The surface this nanobody covered on its target, a DUF2141 domain-containing protein from Bacteroidota, had three parts: a charged stretch running from a helix into a loop, a hydrophobic patch on the strands, and a long loop with exposed backbone. All structures and changes in binding described here came from computational modelling, not from measurement.

Target sequence: MSMSALLGFSQDSNSTKSSNNVEVAINDIGTDKGTMYYMIFDSEESFNKRKALKSSYSKITNGKTTTSFSDLPNGNYAVLCFHDVNDNQQMDLLESGIPKEQYGVSNNVFNFGPPSFDEAKFEVNNTNLTFEIELIQVL

Starting nanobody: QVQLVESGGGLVQSGDSLRLSCTASGRTLAIAAMGWYRQAPGKRRELVADIDRRGSADYADSVKGRFTISRDNTKDTVYLQMNSLKPEDTAVYYCNAILYFSIKDYWGKGTQVTVSS

Computed backbone of the complex, before any changes:
């Protein structure tokens, strides 16, 4: 009988670090052309002003794309994404301002206008999240 | 897709007021927020004030209480009322617009504000 405790335990756990990950997948893209842009927001104000906390872009393969946002503190977040089919780094619009290209939002919100932060938000609380966004075509 | 045209800059004395205007044209229904940034010589461009479509405004600490941003959605125009101007406010002031679904911002050409003591 050995009383040898594992001597490798470290006390470097830092209770002030919050390192949650959010993985987002889109699985229903009809073409591999272009780029999927993702934005994550940490407040209603930043969401309304489109000032992303982090952004990411990913290539599309076999109609699918994914991204991960790391090192997120506990809090409320919302994700927006849009499919930039022609790689011009913006959503193509009709002259009326209506999107020509597809976009998505966390919680897959459908509205008669831009989604609100309250509808799109999700809580990160000491857990990693994985969820799917479904793209919307306005026209 | 969006063009921004500033006006109202000029040369004034310390303590004076100026009002800047920025009018958007093009696909203006896609604009989520507008704002003012400034850049003094040798400095980075910094946010002065911004405002979303609902009228919720935010300000840099250095201008709070002296500057007011407002927005007229019927004219696609944002205003910056600048009171109690100081020489430190001397800069090129740029109008900015952020669209609902774009990763790049739109910028005006800027308007010079010079405050002499």
């Amino acid at each position: 009988m050995s009383m040898s405790a594992l001597l490798g335990f470290s006390q470097d756990s830092n209770s002030t670090k919050s390192s949650n990950n959010v993985e987002v997948a889109i699985n229903d893209i009809g073409t591999d052309k272009g780029t999927m842009y993702y934005m994550i927001f940490d407040s209603e104000e930043s969401f309304n002003k489109r000032k992303a906390l982090k952004s990411s872009y990913s290539k599309i393969t076999n109609g699918k794309t994914t991204t991960s946002f790391s090192d997120l503190p506990n809090g409320n977040y919302a994700v927006l994404c849009f499919h930039d089919v022609n790689d011009n780094q913006q959503m193509d619009l009709l002259e009326s301002g209506i999107p020509k290209e597809q976009y998505g939002v966390s919680n897959n919100v459908f509205n008669f206008g831009p989604p609100s932060f309250d509808e799109a938000k999700f809580e990160v609380n000491n857990t990693n999240l994985t969820f799917e966004i479904e793209l919307i075509q306005v026209l | 897709q969006v063009q921004l045209v500033e006006s109202g800059g000029g040369l004034v004395q310390s303590g004076d007021s100026l009002r800047l205007s920025c009018t958007a044209s093009g696909r203006t229904l896609a604009i989520a927020a507008m704002g003012w940034y400034r850049q003094a010589p040798g400095k980075r461009r910094e946010l002065v004030a911004d405002i979303d479509r609902r009228g919720s405004a935010d300000y840099a600490d250095s201008v709070k209480g002296r500057f007011t941003i407002s927005r007229d959605n019927t004219k696609d125009t944002v205003y910056l009322q600048m009171n109690s101007l100081k020489p430190e406010d001397t800069a090129v002031y740029y109008c900015n617009a952020i669209l609902y679904f774009s990763i790049k911002d739109y910028w005006g050409k800027g308007t010079q504000v010079t405050v002499s003591s």

Residues are numbered sequentially along each chain, not by an antibody scheme. Each mutant was built on, and compared with, the best nanobody so far, called the parent sequence.

The first mutant combined L to Y at position 29, in CDR1, with I to M at position 103, in CDR3. L29 had grazed target S96, while I103 had rested against target Y37, F82 and Q89. The pair was predicted to be beneficial and became the parent sequence. Y29 lay against target L93 and G97 and hydrogen-bonded to the L94 backbone. M103 touched target Y37, M39 and F82 and made a backbone hydrogen bond with Q89. Fuller packing at either site could explain the gain.

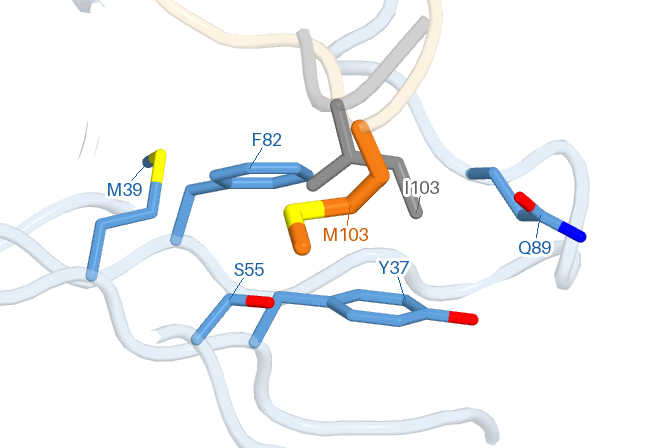
I to M at position 103, with the old side chain gray, the new one orange, and target Y37, M39, F82 and Q89 blue. Only one of the repeated predictions is pictured each time, with dashes for its possible hydrogen bonds; the text follows the consensus of the predictions, so the two can differ.

Next came Y to D at position 29, where the ring lay along target L93, L94 and G97, and R to Y at position 54, in CDR2, where the arginine formed a salt bridge with target E44. The result was a large predicted loss, and the parent sequence stayed. No reliable binding pose emerged, perhaps because both sets of contacts were disturbed together.

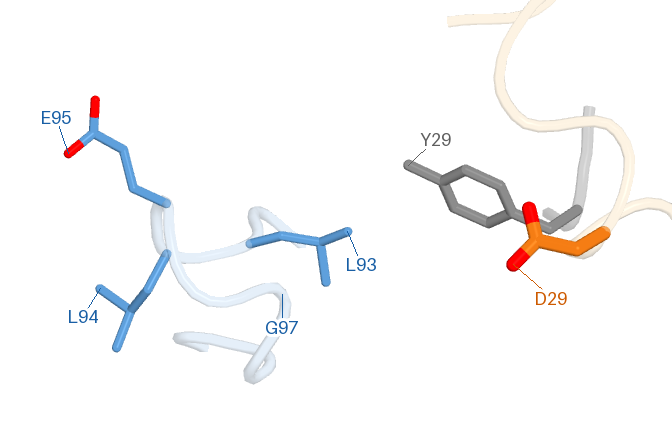
Y to D at position 29, beside target L93, L94, E95 and G97.

R to W at position 27 was paired with D to P at position 52. R27 had hydrogen-bonded to the backbone of target L93, and D52 had leaned on target K49. This was predicted to be severely damaging, leaving the nanobody's placement uncertain. Tryptophan may have lost the hydrogen bond, or proline may have distorted CDR2.

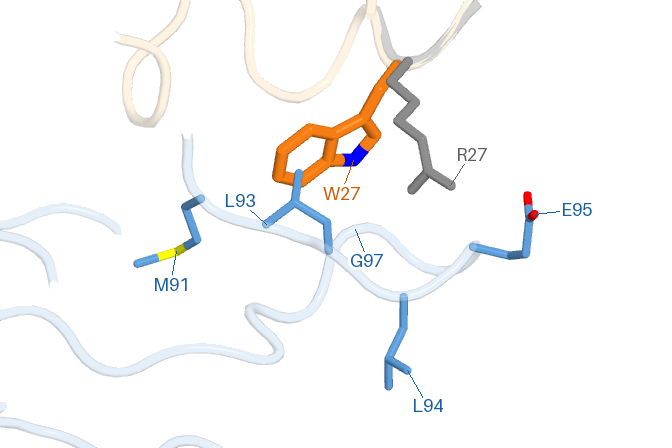
R to W at position 27, overlaid on the parent's pose near target M91, L93 and E95.

F to D at position 101 changed a CDR3 residue nestled among target L80, F82, M91 and Y103, its backbone hydrogen-bonded to that of M91. The mutation was predicted to be strongly deleterious. There was no convincing complex, probably because burying a charge in a hydrophobic pocket is costly and aspartate cannot fill the ring's space.

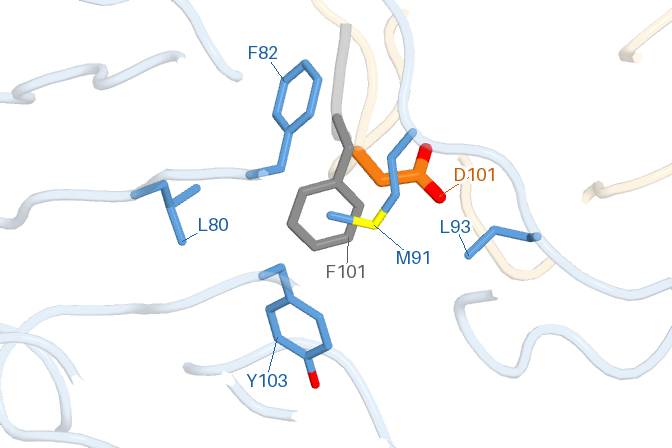
F to D at position 101, with target L80, F82, M91 and Y103.

Another mutant carried Y to D at position 29, D to R at position 50, I to E at position 98 and K to Y at position 104. Y29 had lain on the target's long loop, D50 had formed salt bridges with target K49 and K51, I98 had touched target R50 and K51, and K104 had brushed target N88 and Q90. A large predicted loss followed, with no dependable pose. Placing arginine beside two lysines was a plausible cause, though it was not tested alone.

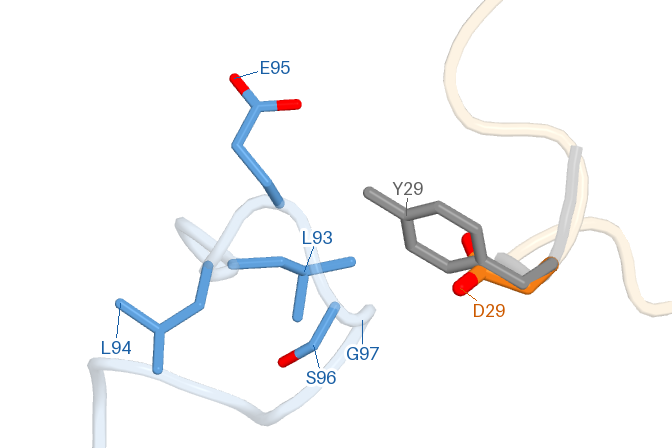
Y to D at position 29, superimposed on the parent's pose by target residues L93 through G97.

Within CDR3, Y to L at position 100 accompanied M to F at position 103. Y100 had held target R50 through packing and a backbone hydrogen bond, and M103 had covered target Y37, M39 and F82. The combination was predicted to be highly damaging, and its geometry was unresolved. A rigid ring may not fit where methionine could bend, although the leucine might also have been responsible.

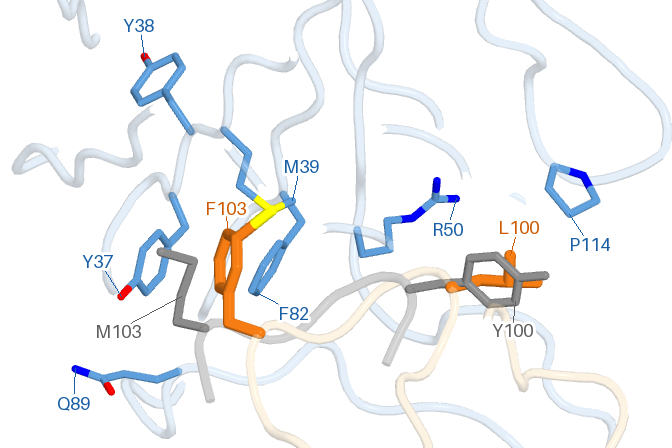
Y to L at position 100 and M to F at position 103, with target Y37, M39, R50 and F82.

R to G at position 54 removed the side chain paired with target E44, while M to I at position 103 restored the original residue on the hydrophobic patch. This was predicted to be neutral, and the parent sequence was kept. G54 made no lasting contact, and I103 retained target Y37, F82 and Q89 but lost M39. Unless the mutations offset each other, neither the salt bridge nor the reach to M39 seemed to matter much.

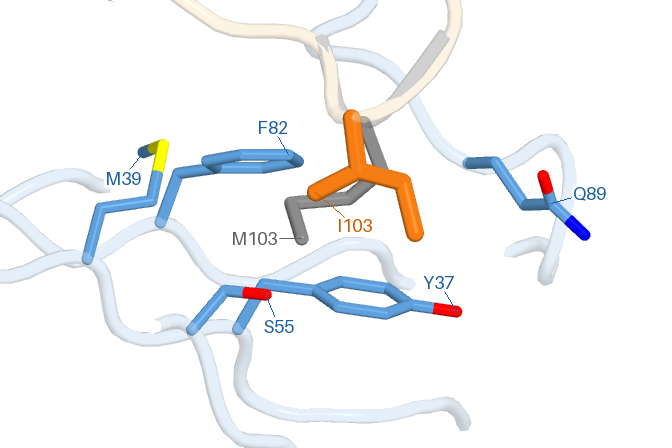
M to I at position 103, with target Y37, M39, F82 and Q89.

D to K at position 58 reversed a negative CDR2 charge that sat close to another, target E45. It was predicted to be strongly deleterious, and no trustworthy pose was found. The contacts did not explain this, since lysine should have relieved the repulsion. One possibility is that the nearby target K49 made a positive charge unwelcome.

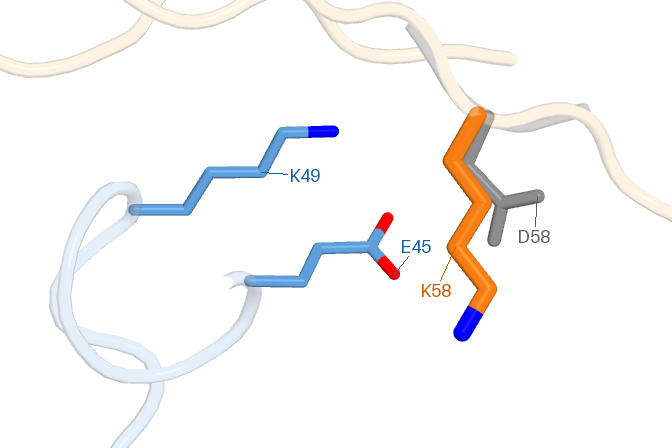
D to K at position 58, near target E45 and K49.

A to S at position 33 altered a small CDR1 residue resting on target K49. This brought a predicted gain, and S33 joined the parent sequence. Serine kept the contact and added a hydrogen bond to the K49 backbone, probably supplying a polar partner with little extra bulk.

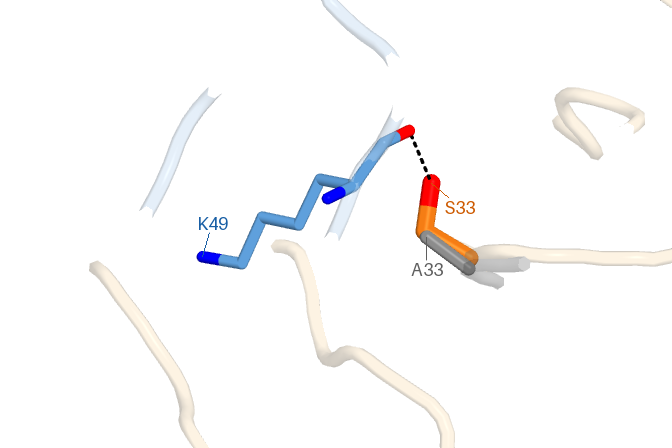
A to S at position 33, beside target K49.

The following mutant combined Y to S at position 29, S to K at position 33, R to N at position 54 and I to E at position 98. In the updated parent, Y29 touched target G97, S33 bonded to target K49, R54 had no stable partner, and I98 lay against target R50 and K51. The set was predicted to be severely damaging and could not be placed with confidence. Lysine crowding a positive patch, or the loss of isoleucine's packing, may have been to blame.

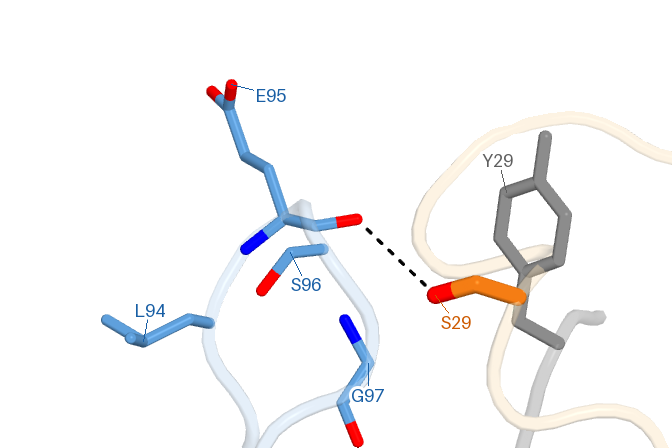
Y to S at position 29, with target L94, E95, S96 and G97.

D to W at position 50 came with I to T at position 98, replacing the salt bridges to target K49 and K51 and the packing against R50 and K51. The predicted loss was large, with no well-defined complex. Bulky, uncharged tryptophan and shorter threonine presumably matched those long, positive side chains poorly.

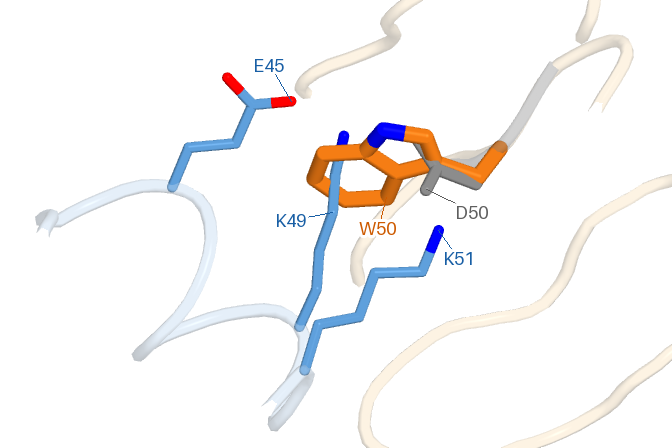
D to W at position 50, laid over the parent's pose near target E45, K49 and K51.

D to W at position 52 replaced another neighbour of target K49. It was predicted to be highly deleterious, even though the tryptophan touched both N48 and K49 on the target. A small acidic residue apparently suited the lysine better than a broad ring did.

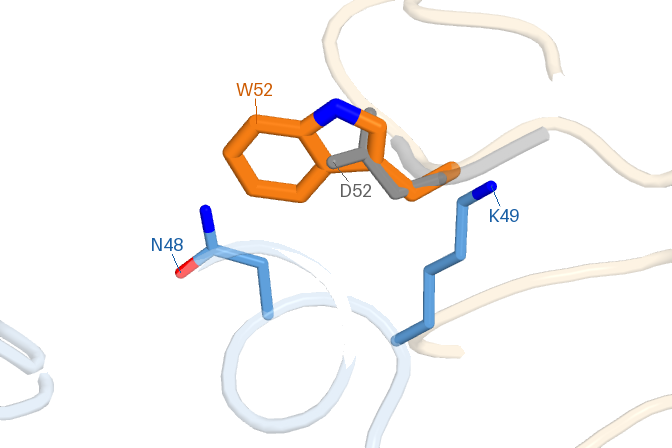
D to W at position 52, with target N48 and K49.

Then came Y to S at position 29, R to Y at position 54, S to T at position 56 and Y to Q at position 100. Y29 had touched target G97, R54 had lacked a steady partner, S56 had skimmed target K49, and Y100 had packed and bonded with target R50. Together they were predicted to be advantageous, and all four entered the parent sequence. S29 hydrogen-bonded to the backbone of target S96, Y54 met target N48, and T56 still only skimmed K49. Q100 kept the backbone bond to R50 and added a further hydrogen bond, while binder R27 gained contact with target E95. The new polar bonds may have helped, but no mutation could be credited alone. S29 and Y54 had both appeared in rejected mutants, so a poor combination need not condemn each member.

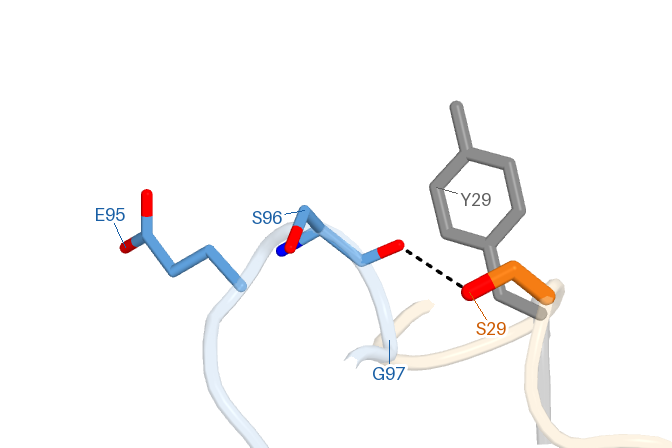
Y to S at position 29, beside target E95, S96 and G97.

K to L at position 104 changed a CDR3 residue that now rested on target Q89. It was predicted to be tolerated, without a gain, and was not kept. Leucine made the same contact, suggesting that the charge contributed little.

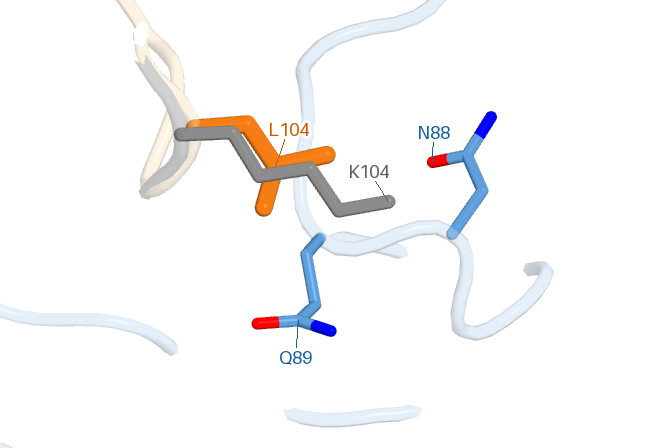
K to L at position 104, near target N88 and Q89.

Y to T at position 106 replaced a hydrogen-bonding partner of target Q90. This was predicted to be neutral, so the parent sequence stood. T106 had no persistent contact, while binder T56 picked up target E45. The lost bond was either minor or compensated for.

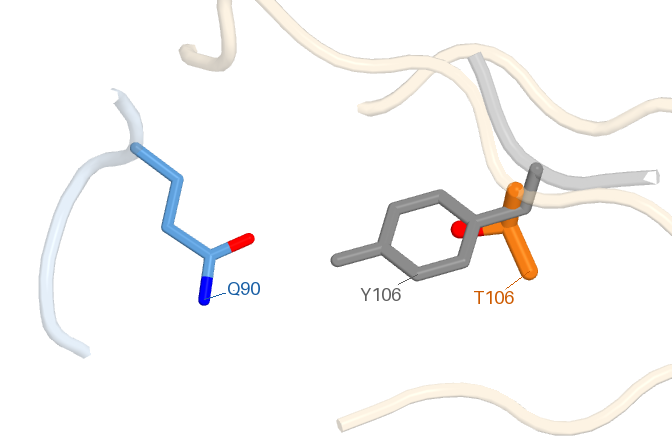
Y to T at position 106, with target Q90.

The best design overall carried S29, S33, Y54, T56, Q100 and M103. It had a confidently modelled interface and a large predicted gain over the starting nanobody.

Final sequence: QVQLVESGGGLVQSGDSLRLSCTASGRTSAIASMGWYRQAPGKRRELVADIDRYGTADYADSVKGRFTISRDNTKDTVYLQMNSLKPEDTAVYYCNAILQFSMKDYWGKGTQVTVSS

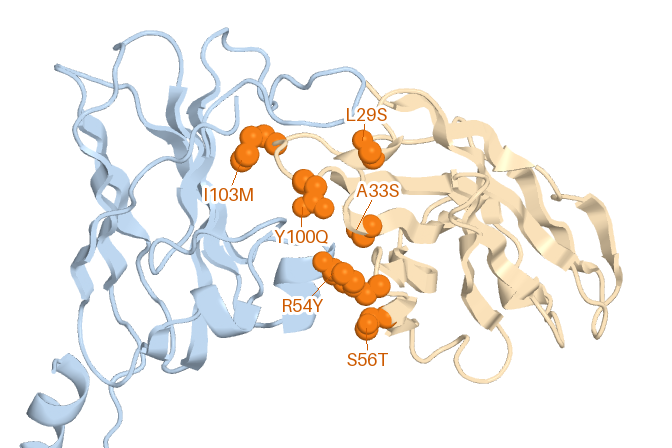
The final complex, with the target pale blue, the nanobody pale orange, and side chains that differ from the start as orange spheres.

For this target, the predictions favored a hydrophobic CDR3 anchor: F101 in the pocket of target L80, F82, M91 and Y103, with methionine or isoleucine at binder position 103. Around the target's K49, R50 and K51, they favored acidic D50 and D52, nonpolar I98, and hydrogen bonds from S33 and Q100. Along the long loop, they favored backbone hydrogen bonds from binder R27 and S29. The evidence was cleanest for S33, D52, D58 and F101, each tested alone, while positions 54, 104 and 106 appeared more forgiving. The predictions argued against aspartate in the hydrophobic pocket, and against trading the acidic CDR2 residues for bulky or positive ones.